A minibinder against an anti-sigma factor antagonist from Geodermatophilaceae

Let us begin with the surface that the binder covered. On this anti-sigma factor antagonist from Geodermatophilaceae, it ran from loops bearing acidic and hydrophobic side chains, across a helix with serines and an arginine, to a stretch rich in leucine.

The target sequence: MQFDVERTTVLGRPALTVRGELDIATAPHLAEAFESQLSQQPQCLVVDLTDTTFMDSSGARQLARIARRAAADGVSLEVVCPSANRPVRLVVDLLDLRALVPIVESPSLTDDEVGP

The starting design, a helical minibinder of 72 residues: PWLRGFREFRRRHSAAEREAIGAAYGRPRLRGFSPEVREELRREMREAKEAGLDLEELMDVLDSFVYRQARQ

Here is the predicted structure of the unmutated complex.
Amino acid sequence: MQFDVERTTVLGRPALTVRGELDIATAPHLAEAFESQLSQQPQCLVVDLTDTTFMDSSGARQLARIARRAAADGVSLEVVCPSANRPVRLVVDLLDLRALVPIVESPSLTDDEVGP
Amino acid sequence: PWLRGFREFRRRHSAAEREAIGAAYGRPRLRGFSPEVREELRREMREAKEAGLDLEELMDVLDSFVYRQARQ
């Protein structure tokens, strides 16, 4: 199986790195990893789609669920999807996912470095 | 245009069936769409957004499009 969700760190923040195809068969694995991370009560979380090779509507639904849950729990979320990742960006744009899911080009620096 | 296909898709299929249809047809269809078909899809999705459809409804529009392409 080419799909993988790895617990990583991005610029000091806990992250879930998603590799391979995010679809109906694999979205539950991301859901499980997300719930596991949320159980640690993080202040922030990154979902990194840089190496995600494909996403369909089931994957988009999972990202929307993640975004709603992070907002409900007060967790600062960024979903990294570089514009160069055209297969995933196609779906992001088609569904206007940025209206709900905080899609960013690259991970943000922490606010501690920017000051009050 | 897209509205007729969208309504029929939702009428004929349960939410679970619609997601399964999208998964079955979405992977090969999205990767294999010609630039012209892909632009048609972008237009339908844009029109759906302008009509105020929510995310669940937009997913159904996308899935109904790929389903219609598979049946042609």
């Amino acid at each position: 199986m080419q799909f993988d969700v790895e617990r990583t760190t991005v610029l000091g923040r806990p992250a879930l790195t998603v590799r391979g195809e995010l679809d109906i068969a694999t979205a539950p694995h991301l859901a499980e990893a997300f719930e596991s991370q949320l159980s640690q009560q993080p202040q922030c979380l990154v979902v990194d789609l840089t190496d995600t090779t494909f996403m369909d509507s089931s994957g988009a639904r999972q990202l929307a669920r993640i975004a709603r849950r992070a907002a409900a729990d007060g967790v600062s979320l960024e979903v990294v999807c570089p514009s160069a990742n055209r297969p995933v960006r196609l779906v992001v744009d088609l569904l206007d996912l940025r209206a709900l899911v905080p899609i960013v080009e690259s991970p943000s620096l922490t606010d501690d470095e920017v000051g009050p | 245009p897209w509205l007729r296909g969208f309504r029929e898709f939702r009428r004929r299929h349960s939410a679970a069936e619609r997601e399964a249809i999208g998964a079955a047809y979405g992977r090969p269809r999205l990767r294999g769409f010609s630039p012209e078909v892909r632009e048609e899809l972008r237009r339908e999705m844009r029109e759906a957004k302008e009509a105020g459809l929510d995310l669940e409804e937009l997913m159904d529009v996308l899935d109904s499009f790929v389903y219609r392409q598979a049946r042609q």

Every structure and every change in binding here came from prediction, not measurement.

At the start, the binder's second helix lay against the target's Glu21, Ile24 and Phe54. Its third helix met the target's Leu94, and its fourth covered the target's Arg61 and Leu95. A script chose the swaps, all in the binder, and each variant was compared with the best design so far, which I will call the template.

1. R31Y replaced a second-helix arginine that formed a salt bridge with the target's Glu21 and rested against its Phe54. Predicted binding was essentially unchanged, and the starting design remained the template. The tyrosine gave up both contacts and met the target's Pro87 instead, so either the trade was even or this position contributed little.

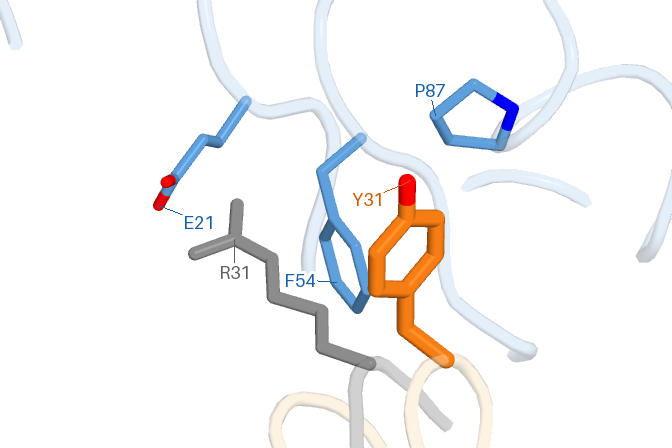
The R31Y swap, with the old side chain in gray, the new one in orange and the target's Glu21, Phe54 and Pro87 in blue. Throughout, dashed lines are the polar contacts of just the one model drawn; the text counts only contacts that most of the models share.

2. L58W put tryptophan in the fourth helix, where leucine had touched the target's Leu95. The variant was a poorer predicted binder and was set aside. The tryptophan could not be placed reliably, so I can only suggest that its double ring was too bulky for the space.

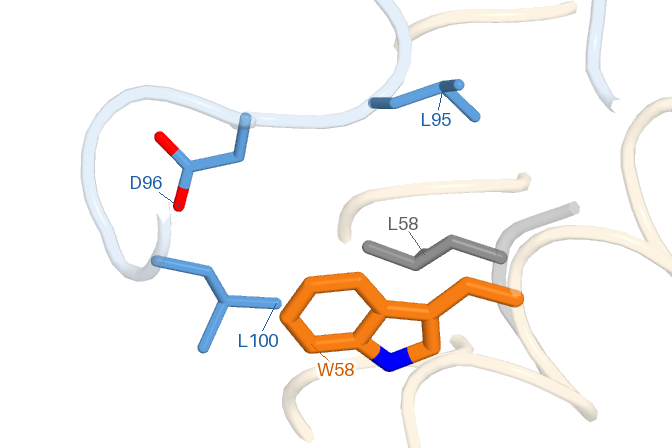
L58W beside the target's Leu95, Asp96 and Leu100.

3. R27K and L55F came together. The binder's Arg27, in the second helix, had paired with the target's Glu21 and Asp23 and touched Phe54, while its Leu55, in the fourth, lay against the target's Leu95 and Leu97. Predicted binding improved, and this became the template. Lysine kept the arginine's partners, and phenylalanine added the target's Ala60, Arg61, Ala64 and Leu100, though the binder's Met59 lost touch with Ala60. Fuller coverage of that largely hydrophobic patch was a plausible reason, but neither swap was tried alone.

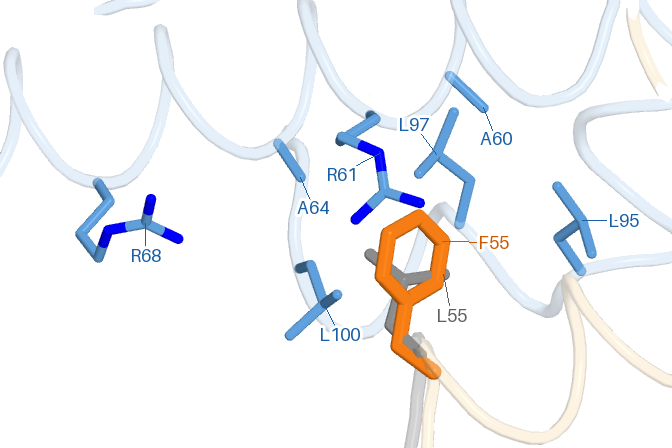
L55F among the target's Ala60, Arg61, Ala64, Leu95, Leu97 and Leu100.

4. M59A shortened a fourth-helix methionine that lay across the target's Ser57, Arg61 and Leu95. The result was a better predicted binder, and the swap was carried forward. Alanine only grazed those residues, but the binder's Asp60 and Asp63 both gained salt bridges to the target's Arg61. Removing the long side chain may have given that arginine room to reach them.

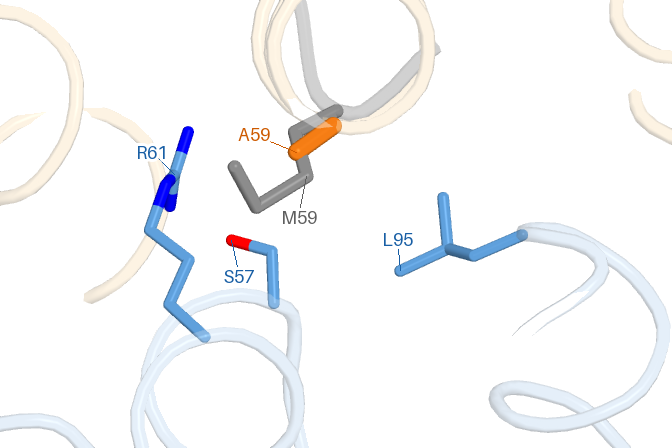
M59A facing the target's Ser57, Arg61 and Leu95.

5. A59D changed that lightly touching alanine, and D63L replaced an aspartate with a hydrogen bond to the target's Ser57 and a salt bridge to its Arg61. Predicted binding was greatly reduced, and the template stood. Neither new side chain had a dependable modelled position. Crowding a charge into the interface and removing a polar partner could each have been costly.

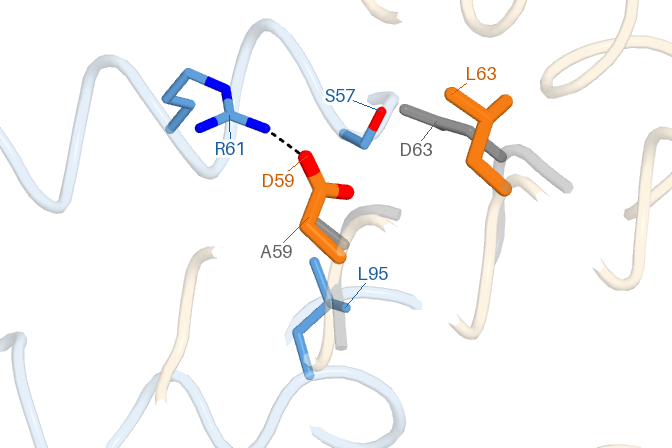
A59D and D63L near the target's Ser57, Arg61 and Leu95.

6. R38L replaced a third-helix arginine that just brushed the target's Leu90, while D63N changed the same aspartate, partner to the target's Ser57 and Arg61. The pair was predicted to improve binding, and both entered the template. The new leucine settled against Leu90, and the asparagine kept the hydrogen bond to Ser57. The target's Arg61 lost its bridges to binder positions 60 and 63 but gained one to the binder's Glu19, and the binder's Phe55 left the target's Ala64. Better hydrophobic contact or the rearranged charges might have explained the gain.

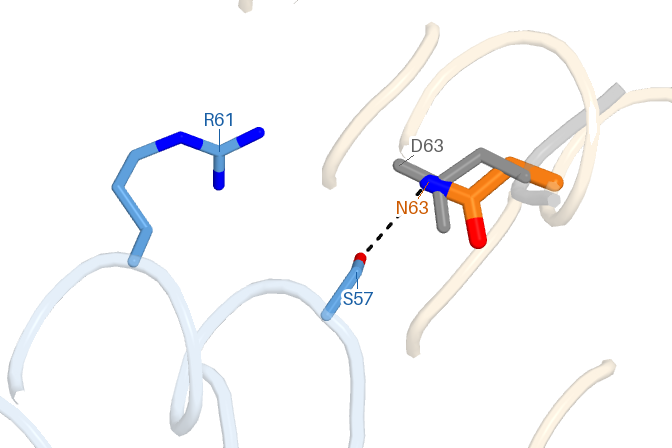
D63N with the target's Ser57 and Arg61.

7. P1G changed the binder's first residue, a proline with no lasting contact with the target. This variant was a better predicted binder and became the template. Glycine made no lasting contact either, so the interface offered no explanation.

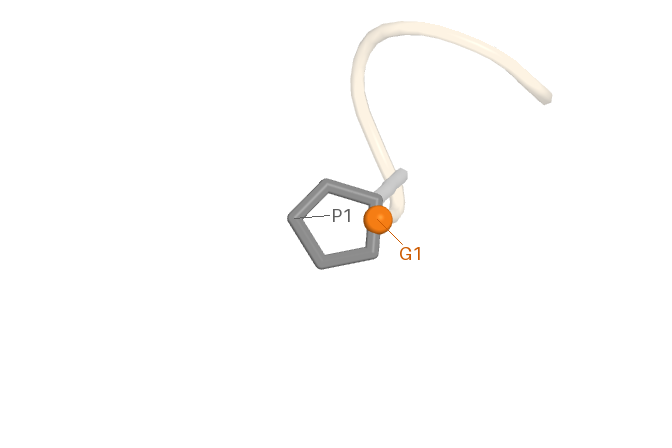
P1G, with no target residue near enough to be drawn.

8. R42K exchanged a third-helix arginine that only skimmed the target's Leu90 and Leu94. Predicted binding stayed about the same, and the swap was not kept. Lysine skimmed the same leucines, presumably because one long, positive side chain served much like another at the margin of the interface.

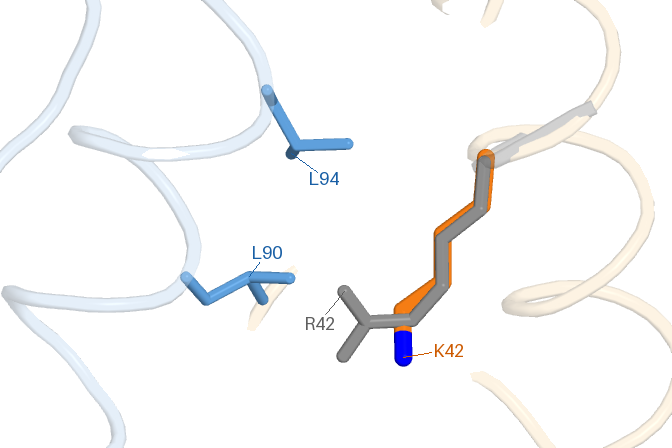
R42K beside the target's Leu90 and Leu94.

9. K27T replaced the lysine that bridged to the target's Glu21 and Asp23 and leaned on its Phe54. The swap was predicted to impair binding, so lysine stayed. Threonine held only the Phe54 contact, and the binder's Leu38 also came away from the target's Leu90. A short, neutral side chain probably lacked both the reach and the charge that this acidic loop favored.

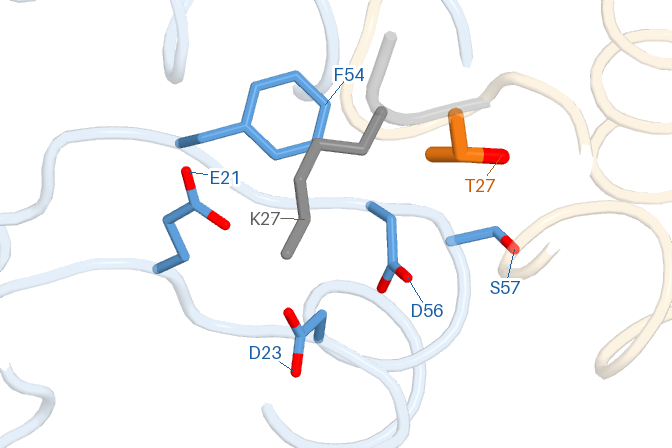
K27T with the target's Glu21, Asp23 and Phe54.

10. R7E, G26A and R71Q were made together. Of the old residues, only the binder's Gly26 met the target with any consistency, and then faintly, at Phe54. Predicted binding was effectively unchanged, and the template was retained. Alanine lightly touched the target's Phe54 and Asp56, while the other two positions stayed out of contact. The binder's Lys27 lost its bridge to the target's Asp23, and its Arg31 left Phe54, hinting that neither contact was essential.

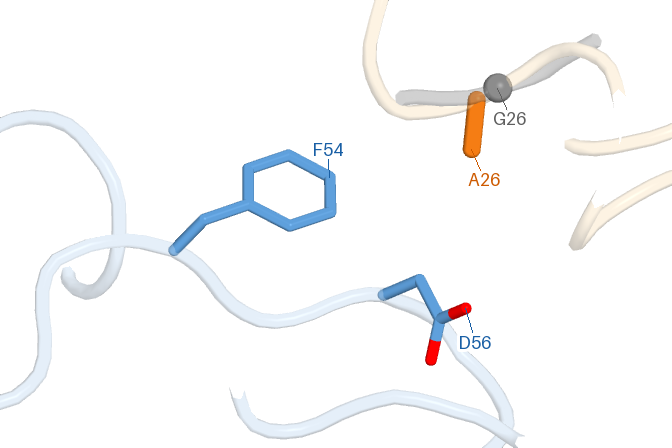
G26A near the target's Phe54 and Asp56.

11. A23L enlarged a second-helix alanine that sat against the target's Ile24, and L58Y replaced a leucine touching the target's Leu95. This gave a poorer predicted binder, which was dropped. The new leucine traded Ile24 for the target's Asp23, Phe54 and Asp56, and the tyrosine met its Leu95 and Asp96. The binder's Lys49 gained a bridge to that Asp96, but its Glu19 and Lys27 lost some of their contacts. Added bulk at either site may have disturbed the fit.

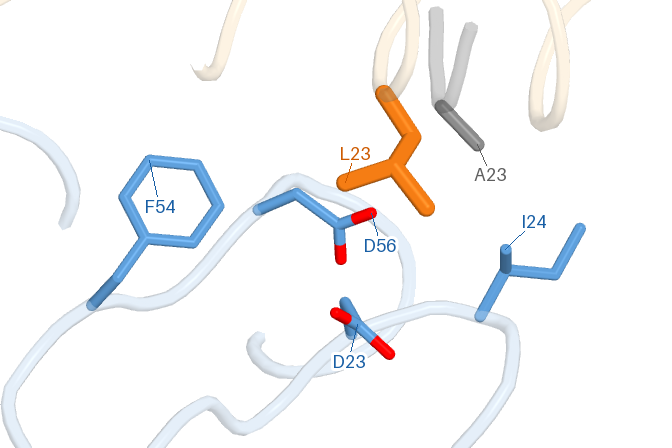
A23L among the target's Asp23, Ile24, Phe54 and Asp56.

12. A23M, R31L and E56Q altered the alanine on the target's Ile24, the arginine on its Glu21 and Phe54, and a glutamate bridged to its Arg61. Predicted binding was reduced, and none was kept. On the target, methionine touched Ile24 and Ala25, leucine touched Phe54 and Pro87, and glutamine hydrogen-bonded to Arg61. Salt bridges from binder positions 31 and 56 were gone, as was the one from Lys27 to the target's Asp23. Weaker charge pairing and crowding were both possible causes.

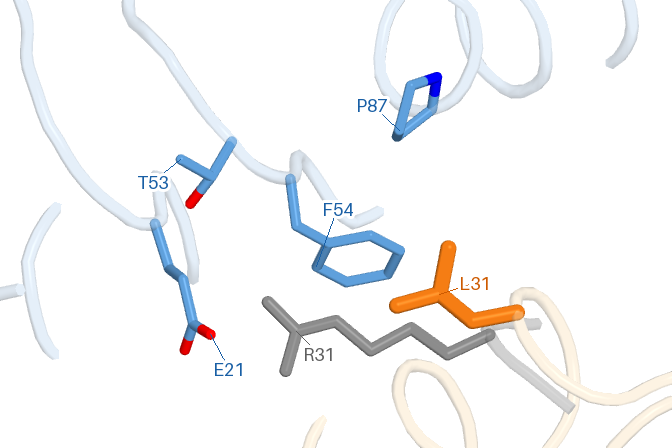
R31L with the target's Glu21, Thr53, Phe54 and Pro87.

13. K27R restored arginine where lysine met the target's Glu21, Asp23 and Phe54, and L41G removed a third-helix side chain resting on the target's Leu94. Together they were predicted to impair binding, and the template stayed. Arginine kept both salt bridges, whereas glycine lost contact, although the binder's Leu62 now reached Leu94. I suspected the glycine, which removes hydrophobic surface and tends to loosen helices, but this variant did not isolate it.

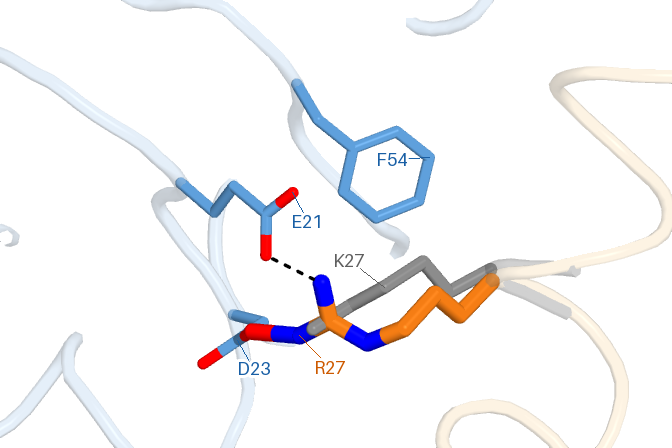
K27R facing the target's Glu21, Asp23 and Phe54.

14. L30Q, E56L and L62F replaced, in order, a leucine on the target's Phe54, the glutamate paired with its Arg61 and a leucine on its Leu95. The variant was a far poorer predicted binder and was discarded. Glutamine kept Phe54 and hydrogen-bonded to the backbone of the target's Met55. The new leucine touched Arg61 without pairing its charge, and phenylalanine shifted to the target's Leu94. Each site still made contact, but perhaps with less suitable chemistry or shape; their shares of the loss could not be separated.

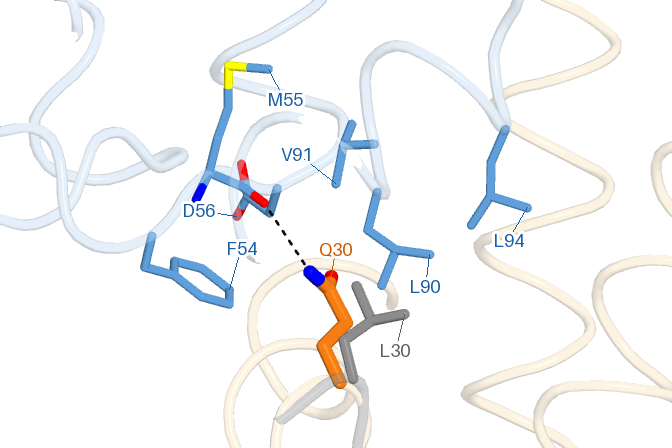
L30Q near the target's Phe54, Met55, Leu90, Val91 and Leu94.

15. A23L now came alone, again replacing the alanine against the target's Ile24. Predicted binding was reduced, so alanine remained. Leucine touched the target's Asp23 as well as Ile24, but the binder's Glu19 no longer nestled against the target's Ser58. The larger side chain probably kept this part of the second helix from sitting close, which would also fit variants 11 and 12.

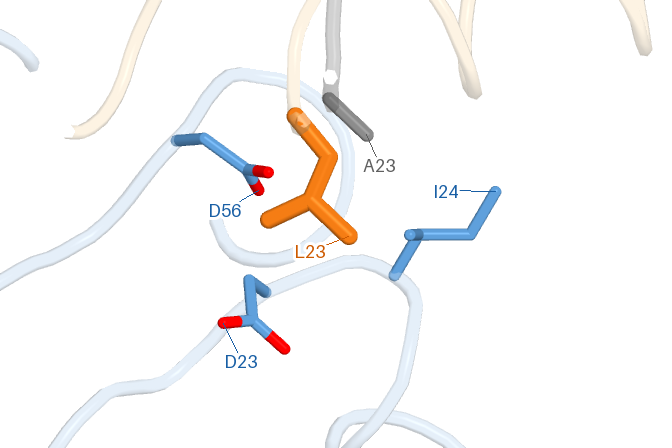
A23L beside the target's Asp23, Ile24 and Asp56.

16. K49L replaced a third-helix lysine that hydrogen-bonded to the backbone of the target's Asp93 and Leu94 and lay along its Asp96. There was no appreciable change in predicted binding, and the template kept its lysine. Leucine preserved only the Asp96 contact. The hydrogen bonds may have been worth little overall, as often happens where water can supply the same partners.

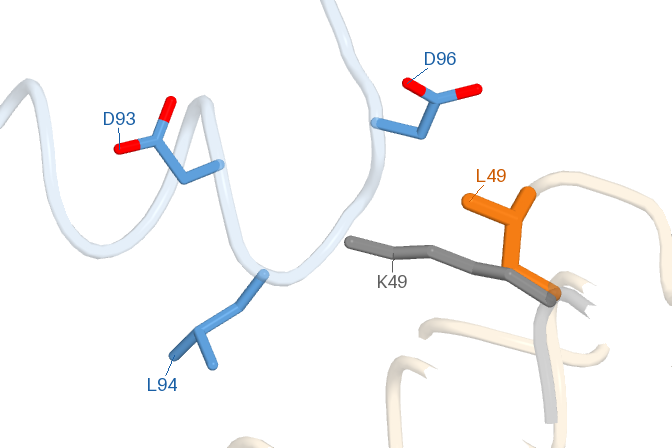
K49L with the target's Asp93, Leu94 and Asp96.

17. A23L was paired with L62A, changing the alanine on the target's Ile24 and a fourth-helix leucine on its Leu95. Predicted binding was sharply reduced, and neither swap was adopted. The binder's Leu23 behaved as in variant 15, while its Ala62 fell out of steady contact. Since A23L alone had cost less on the same template, the extra loss pointed to L62A, probably through lost hydrophobic contact with the target's Leu95.

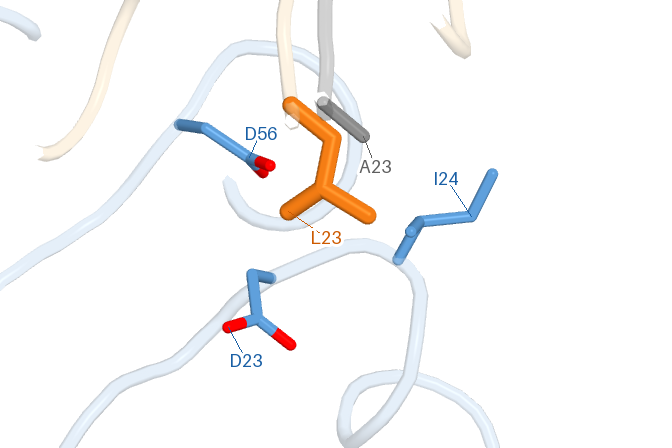
A23L near the target's Asp23, Ile24 and Asp56.

18. L30W enlarged the second-helix leucine that rested on the target's Phe54. It made a poorer predicted binder, and leucine was retained. Tryptophan kept Phe54 and also reached the target's Leu90, Val91 and Leu94, while the binder's Arg31 lost its contact with Phe54. Touching more of the target was evidently not enough, and the large ring may have strained the fit around it.

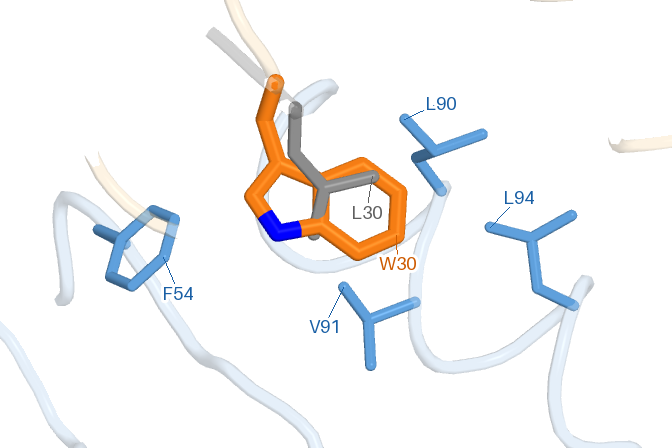
L30W among the target's Phe54, Leu90, Val91 and Leu94.

19. R29E, in the second helix, came with F33M and L53F, both in loops. None of the old residues had a persistent contact with the target. Predicted binding improved, and all three swaps were carried forward. The new residues also stayed out of steady contact, while the binder's Lys27 lost its bridge to the target's Asp23 and its Arg31 left the target's Phe54. The contacts did not explain this gain.

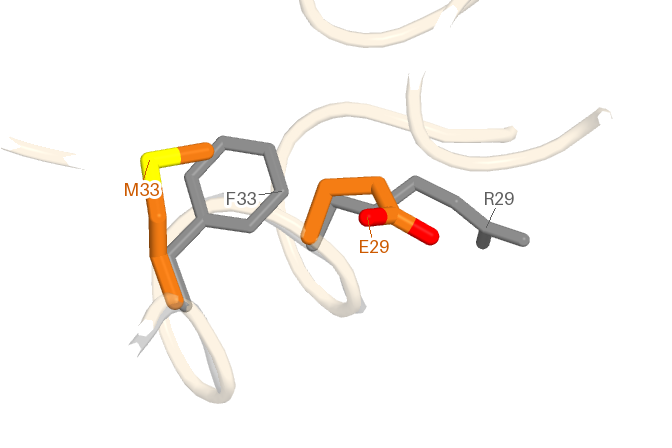
R29E and F33M, with no target residue close enough to be shown.

Variant 19 was the best design overall. It carried P1G, R27K, R29E, F33M, R38L, L53F, L55F, M59A and D63N, and it was a far better predicted binder than the starting design, with a confidently modelled interface.

Its sequence: GWLRGFREFRRRHSAAEREAIGAAYGKPELRGMSPEVLEELRREMREAKEAGFDFEELADVLNSFVYRQARQ

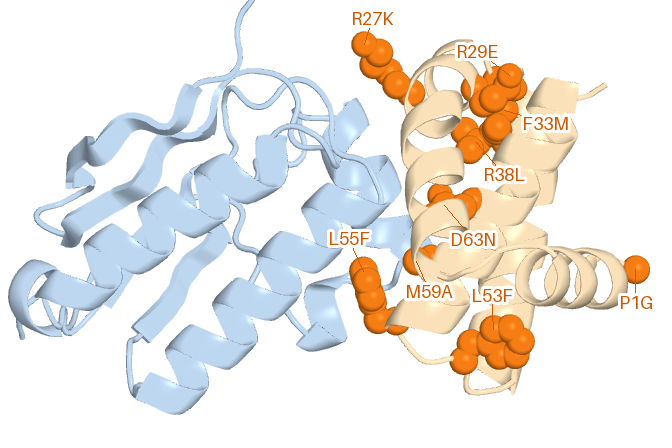
The whole final complex, with the target in pale blue, the binder in pale orange and the side chains that differ from the start as orange spheres.

So what did this target want from a binder? The predictions favored hydrophobic cover for its leucine-rich stretch. The binder's Leu38 met the target's Leu90, its Leu41 and Met45 met the target's Leu94, and its Leu58 and Leu62 met the target's Leu95. Phenylalanine at binder position 55 reached from the target's Ala60 to Leu100, although, like Leu38, it arrived with another swap.

Along the target's loops, the predictions favored a small residue at binder position 23 against Ile24, leucine at 30 against Phe54, and a long, positive side chain at 27 toward Glu21. Around the target's Ser57 and Arg61, the favored arrangement was alanine at binder position 59 among polar partners: glutamates at 19 and 56, and asparagine at 63. Binder positions 31, 42 and 49 each tolerated the one swap tried there alone.

The predictions argued against extra bulk at binder position 23, tryptophan at 30 or 58, and shortening the side chain at 27 or 62. With less certainty, because the swaps came in groups, they also disfavored glycine at 41, aspartate at 59, and leucine in place of the polar residues at 56 and 63.